# Mutating a nanobody against a bacterial heme-binding protein

The target is a bacterial heme-binding protein: MMISLDLAKQLTSIAIKQAEQQEFNICVSVVDLAGLLVHFQRMDDAPLGAIDVAVKKARTAALFQTNSAELGTMAKPGGAIYTLEATNGGLISFGGGVMIRNEQGKVIGAIGVAGATLEADEAIAQFAVQQ

Starting nanobody, numbered sequentially along the chain: QVQLQESGGGLVQPGGSLRLSCTASESINNFYLMGWYRQISGKERELVARISIDSGTTDYSDSVKGRFTITRDNTKNTVYLQMNSLKRGDTAVYYCNAKKTFLFKEYEIWGQGTQVTVSS

The predicted pose of the binder on its target:
């Protein structure tokens, strides 16, 4: 089961609105289960480095079916998988990449948020998928 | 290892109320479903209430509808079961349950349980 473009646009809009309310400028990406890009939006003043980071956060969550914040608990320096980020063409193992689930709890894709603080990126991504 | 810690059980009179808490050792945003099951002595463990962490959609067994309410507090990594209008038949060990996907595998996590006794 694959995430639809309509749902990806809805989640992205929710994330952008949250960022606006908090006066952040973010990039948001939504990928399918294979980590392939479905939808991307960049706010006008988003840090340019957030483009790649948002995509990789989403891709990481999809490719491992594990939120990027959770992977980060094992991928920090000295952790058992701290080299994970060097795989798959580059991954992001810190907060802001969150799995998207259908009503049955099955993963159908992932969202990635970057450009705010680490905590805000994660909170915005979580808020979007919980709507 | 993910751990679920229940609290709030105890002895209560019929018609009374209790609030159970289940605190996870990690963010409950890592789970997609959390809930409460109970085991009445001599019976199989049965669903009481569950909540989708993403949508907030709830599901209750018929025996508790209108009396019990499940809620979540994502900032405290805690799920609550408010139990009102308790009956003697609600006496059981109550277990917290959570489900997650991790590295392509499905996991079901159980707490150790908390005793609820409804007696005069």
């Amino acid at each position: 089961m694959m995430i639809s473009l309509d749902l990806a646009k809805q989640l992205t809009s929710i994330a952008i609105k949250q960022a606006e309310q908090q006066e952040f400028n973010i990039c948001v990406s939504v990928v399918d289960l294979a980590g392939l890009l479905v939808h991307f939006q960049r706010m006008d003043d988003a840090p340019l480095g957030a483009i790649d980071v948002a995509v990789k956060k989403a891709r990481t969550a999809a490719l491992f079916q594990t939120n990027s914040a959770e992977l980060g608990t094992m991928a920090k320096p000295g952790g058992a998988i701290y080299t994970l980020e060097a795989t798959n063409g580059g991954l992001i193992s810190f907060g802001g990449g969150v799995m998207i689930r259908n009503e049955q709890g099955k993963v159908i894709g992932a969202i990635g948020v970057a450009g705010a603080t680490l905590e805000a990126d994660e909170a915005i991504a979580q808020f979007a998928v919980q709507q | 290892q993910v751990q679920l810690q229940e609290s709030g059980g105890g002895l209560v009179q019929p018609g009374g109320s209790l609030r159970l808490s289940c605190t996870a050792s990690e963010s409950i945003n890592n789970f997609y479903l959390m809930g409460w099951y109970r085991q009445i002595s001599g019976k199989e463990r049965e669903l009481v209430a569950r909540i989708s962490i993403d949508s907030g959609t709830t599901d209750y067994s018929d025996s508790v509808k209108g009396r019990f309410t499940i809620t979540r507090d994502n900032t405290k990594n805690t799920v609550y079961l408010q139990m009102n209008s308790l009956k003697r038949g609600d006496t059981a060990v109550y277990y917290c349950n959570a489900k997650k996907t991790f590295l392509f595998k499905e996991y079901e996590i159980w707490g150790q349980g908390t005793q609820v006794t409804v007696s005069s």

All structures and effects on binding described here are computed, not measured.

## D54Q

D54Q, in CDR2, is predicted to bind far more tightly than the starting nanobody. The aspartate only grazes the target, whereas glutamine hydrogen-bonds to the backbone of target strand residues M99 and R101 and rests against R101 and V129. Its extra reach and amide donor probably explain the gain, which comes despite a lost backbone hydrogen bond between binder L103 and target F64. This variant becomes the working design.

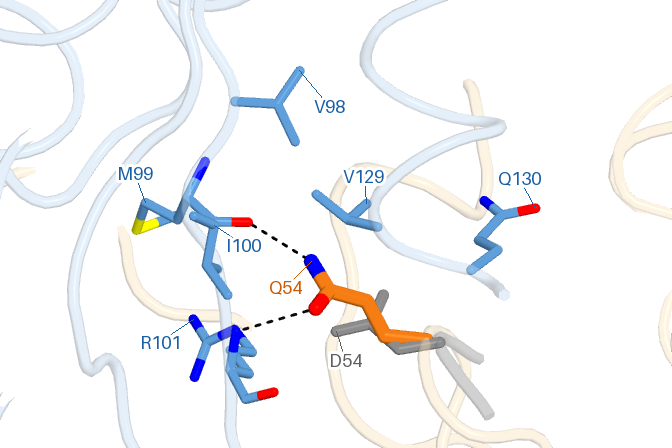
D54Q beside target M99, R101 and V129, with the old side chain gray, the new one orange and target residues blue. Dashes in these pictures mark polar contacts in a single prediction; only those that persist from model to model count as bonds in the text.

## N30F + S52L

N30F in CDR1 plus S52L in CDR2 outperforms the working design in silico. The ring at 30 keeps the contact with target E70 and adds its helical neighbor A69. Serine 52 only brushes target E103, while leucine lies against Q104 and G105 in the same loop. Binder Q54 gains contact with target Q130, and binder T101 loses its hydrogen bond to target R101. Both larger side chains plausibly bury more surface, though their contributions cannot be separated. Both are kept.

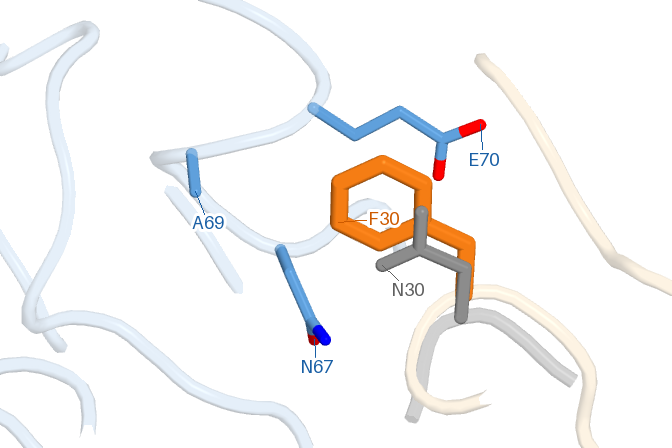
N30F with target N67, A69 and E70.

## F104Y

With F104Y in CDR3, predicted binding is essentially unchanged. Either ring sits against target L63, F64 and Q65, and the new hydroxyl adds a hydrogen bond to the L63 backbone. Meanwhile, binder L52 loses contact with target G105. That loss, or the cost of stripping water from the hydroxyl, may offset the bond. The working design keeps F104.

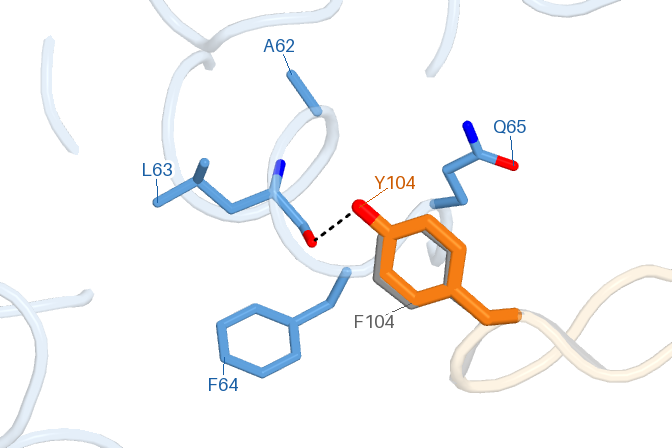
F104Y alongside target L63, F64 and Q65.

## Y32F + L103K

Y32F in CDR1 plus L103K in CDR3 scores far below the working design and is dropped. Beforehand, Y32 leans on target R101, while L103 contacts target F64 and hydrogen-bonds through its backbone to target T66. The variant cannot be placed reliably, so its contacts are unknown. A charge beside F64 could be costly, but so could losing the tyrosine hydroxyl.

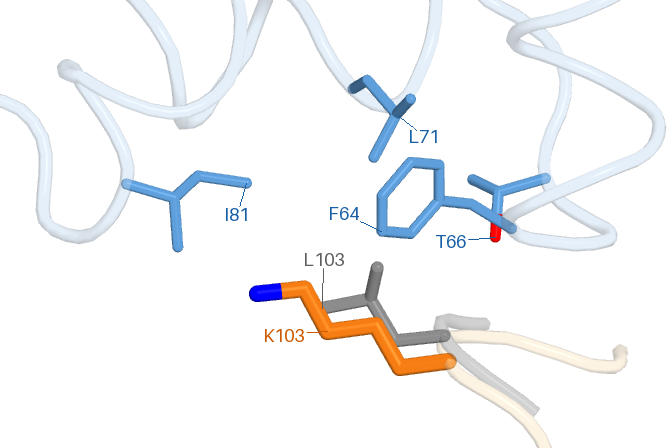
L103K superimposed on the working design's pose, near target F64, T66 and L71.

## F102R

F102R, in CDR3, is predicted to weaken binding sharply and is not kept. The phenylalanine nestles against target T66, E70 and M74. Arginine might seem a partner for E70, yet no dependable binding mode emerges. The patch probably needs a flat, nonpolar ring more than a complementary charge.

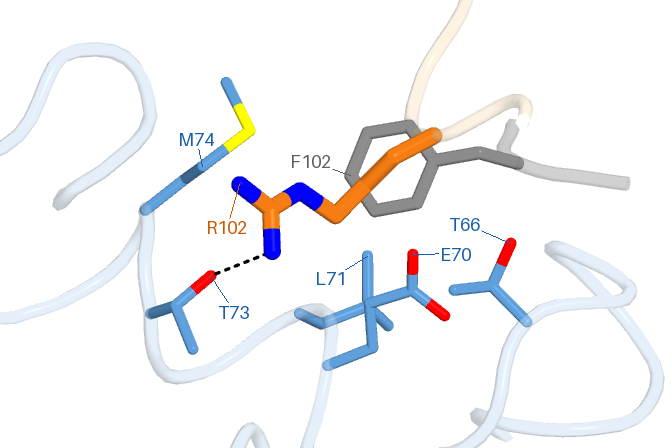
F102R with target T66, E70, L71 and M74.

## N29K + F102Y

Combining N29K in CDR1 with F102Y underperforms badly in silico, and neither is retained. In the working design, N29 touches target Q126 and hydrogen-bonds to Q130; the variant's placement is too uncertain to compare. Lysine may forfeit that bond, or the added hydroxyl at 102 may fit poorly near target M74. Either mutation could be responsible.

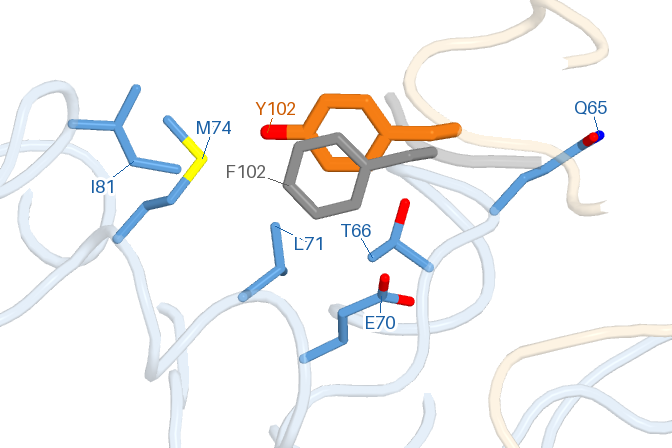
F102Y overlaid on the working design's pose, with target T66, E70 and M74.

## L103M + F104Y

The CDR3 pair L103M + F104Y is predicted to strengthen binding. Methionine preserves the contact with target F64 and the backbone hydrogen bond to T66, and also reaches L71. Tyrosine again bonds to the target's L63 backbone, while binder Q54 loses contact with target Q130.

Since F104Y alone is neutral, the gain likely comes from the longer, flexible methionine finding more hydrophobic surface, alone or in concert with the tyrosine. Both mutations enter the working design.

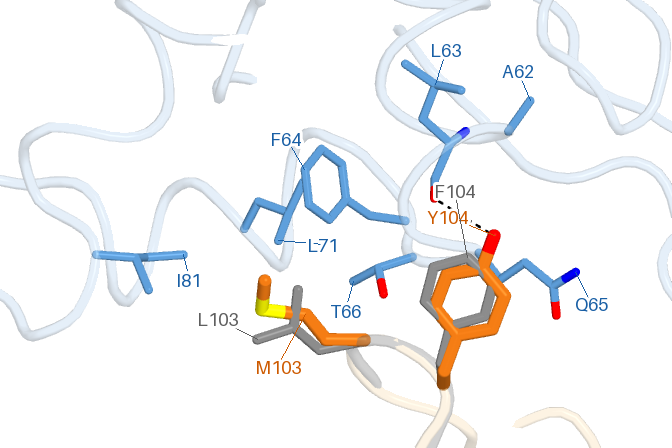
L103M + F104Y with target L63, F64, T66 and L71.

## N29G

N29G scores level with the working design. Asparagine here contacts target Q126 and hydrogen-bonds to Q130 and, through its backbone, to N67; glycine hardly reaches any of them. New contacts elsewhere may compensate: binder F30 meets target N67, binder S55 meets target E103, and binder N74 hydrogen-bonds to target Q130. N29 stays, although its side chain looks dispensable.

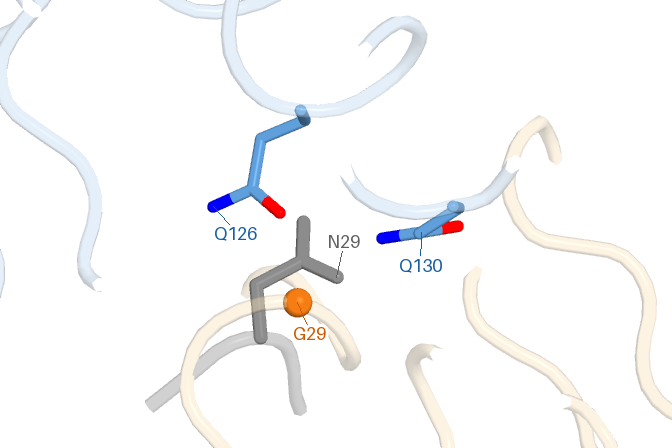
N29G near target Q126 and Q130.

## N29R

The N29R variant is predicted to bind more weakly and is set aside. Arginine keeps contact with target Q126 and forms a salt bridge with E122, but gives up the hydrogen bonds to N67 and Q130. Glycine loses those too without penalty, so their loss is an incomplete explanation. Perhaps the salt bridge does not repay the cost of ordering and desolvating a long, charged side chain.

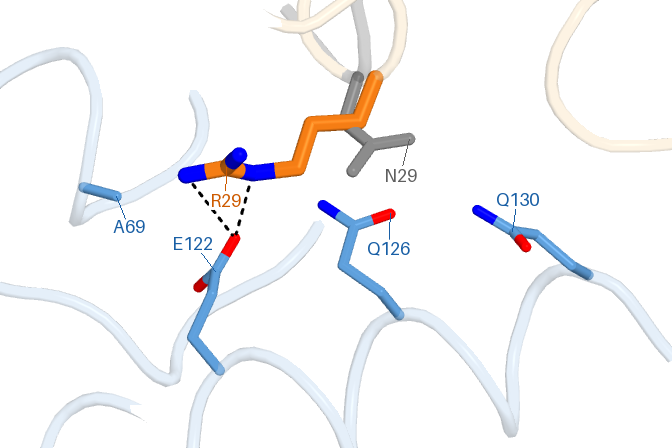
N29R with target E122, Q126 and Q130.

## L52Y + F102Q

L52Y + F102Q scores far below the working design, which stays as it is. The mutations replace a leucine lying against target Q104 and G105, and a ring that now touches target L71 as well as T66, E70 and M74. No trustworthy complex results. A polar glutamine on that largely nonpolar patch is a likely cause, though tyrosine could also crowd the target loop.

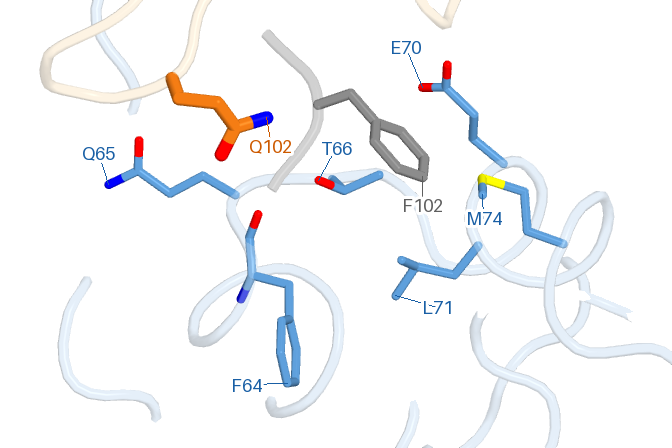
F102Q mapped onto the working design's pose, among target T66, E70, L71 and M74.

## F102K

On its own, F102K is predicted to bind far more weakly, and it is discarded. As with arginine, the nanobody finds no convincing position on the target. The chance of pairing with target E70 apparently cannot replace the ring's fit against L71 and M74.

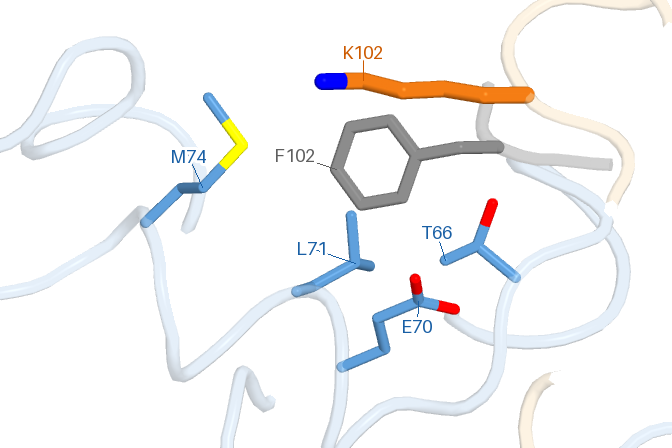
F102K placed on the working design's pose, beside target E70, L71 and M74.

## F30D + F102M

F30D + F102M underperforms in silico and is not adopted. Aspartate 30 loses the contact with target A69 and brings a negative charge close to E70. Methionine 102 still touches target T66 and E70 but misses L71 and M74, and binder N29 loses its backbone bond to target N67. Charge repulsion and reduced hydrophobic contact may both contribute.

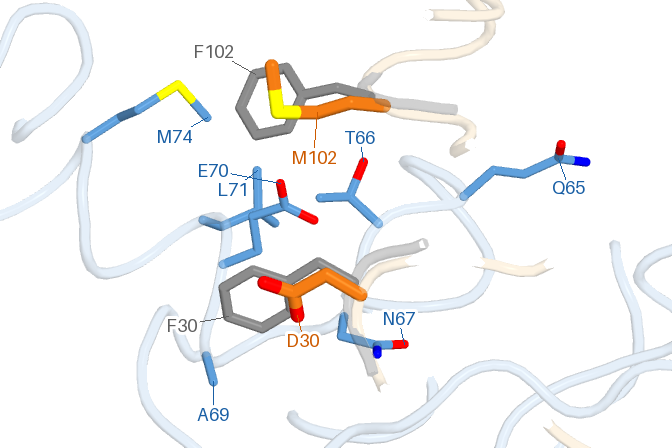
F30D + F102M with target A69, E70, L71 and M74.

## F30N + Q54D

Restoring two starting residues with F30N + Q54D is predicted to weaken binding. Position 30 lets go of target A69, and position 54 loses its hydrogen bonds to the target backbone at M99 and R101. Binder N29 also loses its bond to target N67, and binder F102 its contact with target L71. The result fits the earlier gain from D54Q, although it does not isolate either reversal. F30 and Q54 remain.

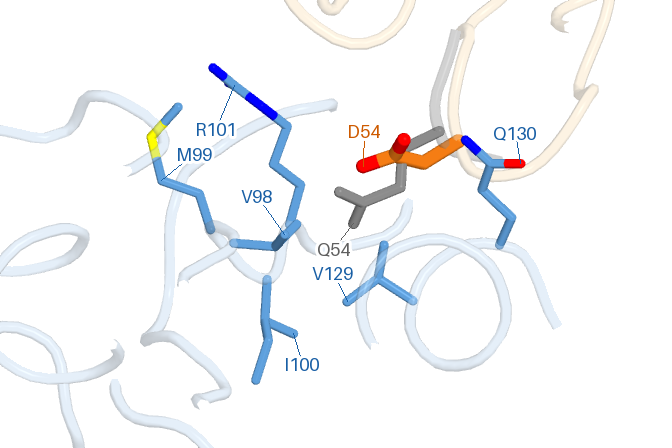
Q54D beside target M99, R101 and V129.

## S55D

S55D, in CDR2, scores below the working design, so serine stays. Both side chains make only glancing contact with target E103, and the contacts alone do not explain the drop. Longer-range repulsion between the two carboxylates is one possibility.

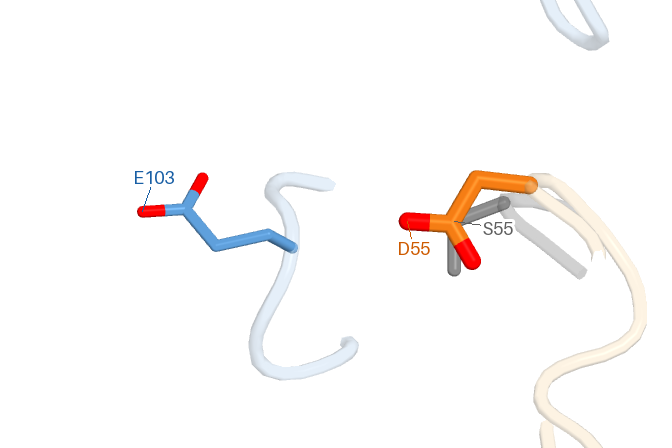
S55D near target E103.

## T57Y + F102D

T57Y in CDR2 plus F102D underperforms by a wide margin in silico and is rejected. In the working design, T57 hydrogen-bonds to target E103, but the variant gives no reliable geometry to inspect. Aspartate at 102 would remove the ring and put a like charge beside target E70, which could suffice. The effect of T57Y remains unresolved.

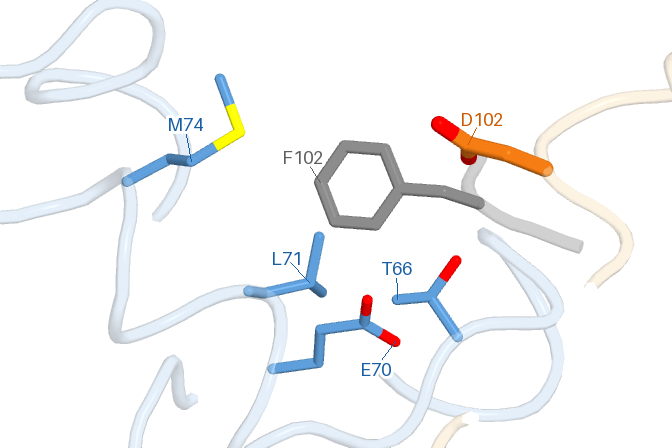
F102D superimposed on the working design's pose, with target T66, E70, L71 and M74.

## Y32D

Y32D is predicted to weaken binding greatly and is not carried forward. Aspartate could in principle pair with target R101, but the modelled complex is too uncertain to show new contacts. Tyrosine probably offers the arginine a broad surface that a short carboxylate cannot supply.

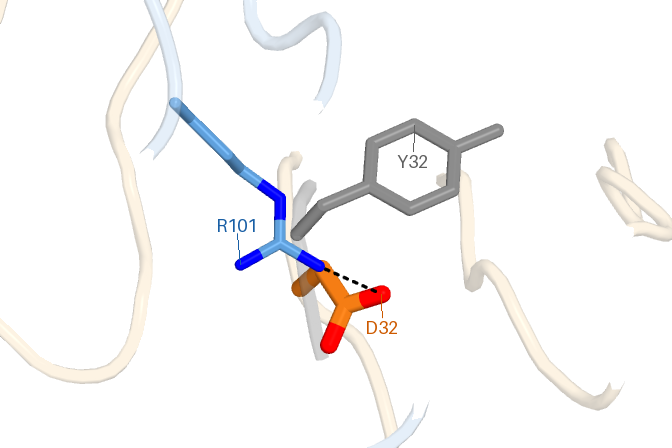
Y32D with target R101.

## The final design: N30F + S52L + D54Q + L103M + F104Y

The best design overall is the one completed by L103M + F104Y. It is predicted to bind far more tightly than the starting nanobody, and its interface is modelled with confidence.

Final sequence: QVQLQESGGGLVQPGGSLRLSCTASESINFFYLMGWYRQISGKERELVARILIQSGTTDYSDSVKGRFTITRDNTKNTVYLQMNSLKRGDTAVYYCNAKKTFMYKEYEIWGQGTQVTVSS

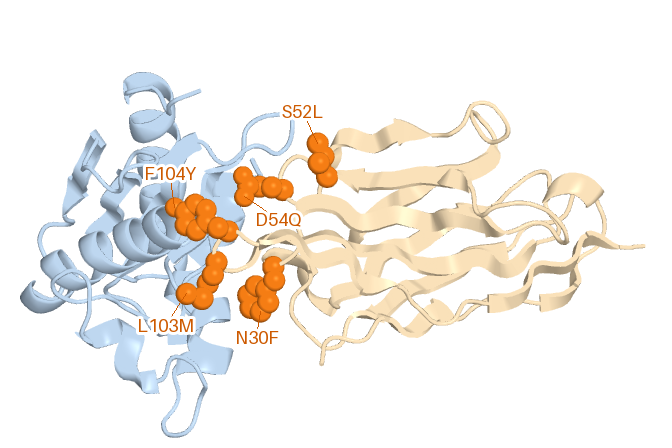
The final complex, with the target pale blue, the binder pale orange and side chains that differ from the start as orange spheres.

## What this target wants from a binder

The predictions favor a hydrophobic CDR3 against the target surface around F64, L71 and M74. Binder F102 appears central: every variant replacing it scores lower, although only arginine and lysine are tested alone. Next to it, methionine at 103 is favored in combination with Y104, while phenylalanine and tyrosine at 104 score alike when compared directly.

In CDR2, the clearest preference is glutamine at 54, a neutral side chain long enough to hydrogen-bond to the target backbone at M99 and R101. Nonpolar bulk at binder positions 30 and 52 is favored as a pair, and tyrosine is best kept at 32, against target R101. Position 29 accepts asparagine or glycine but disfavors arginine. The final model also has binder T57 hydrogen-bonded to target E103 and binder K100 in a salt bridge with target E70, though no variant isolates either contribution.

The predictions argue against acidic residues at binder positions 32, 54 and 55, and less directly at 30 and 102. They also disfavor trading a well-seated aromatic ring for a charge simply because the target has an opposite charge nearby.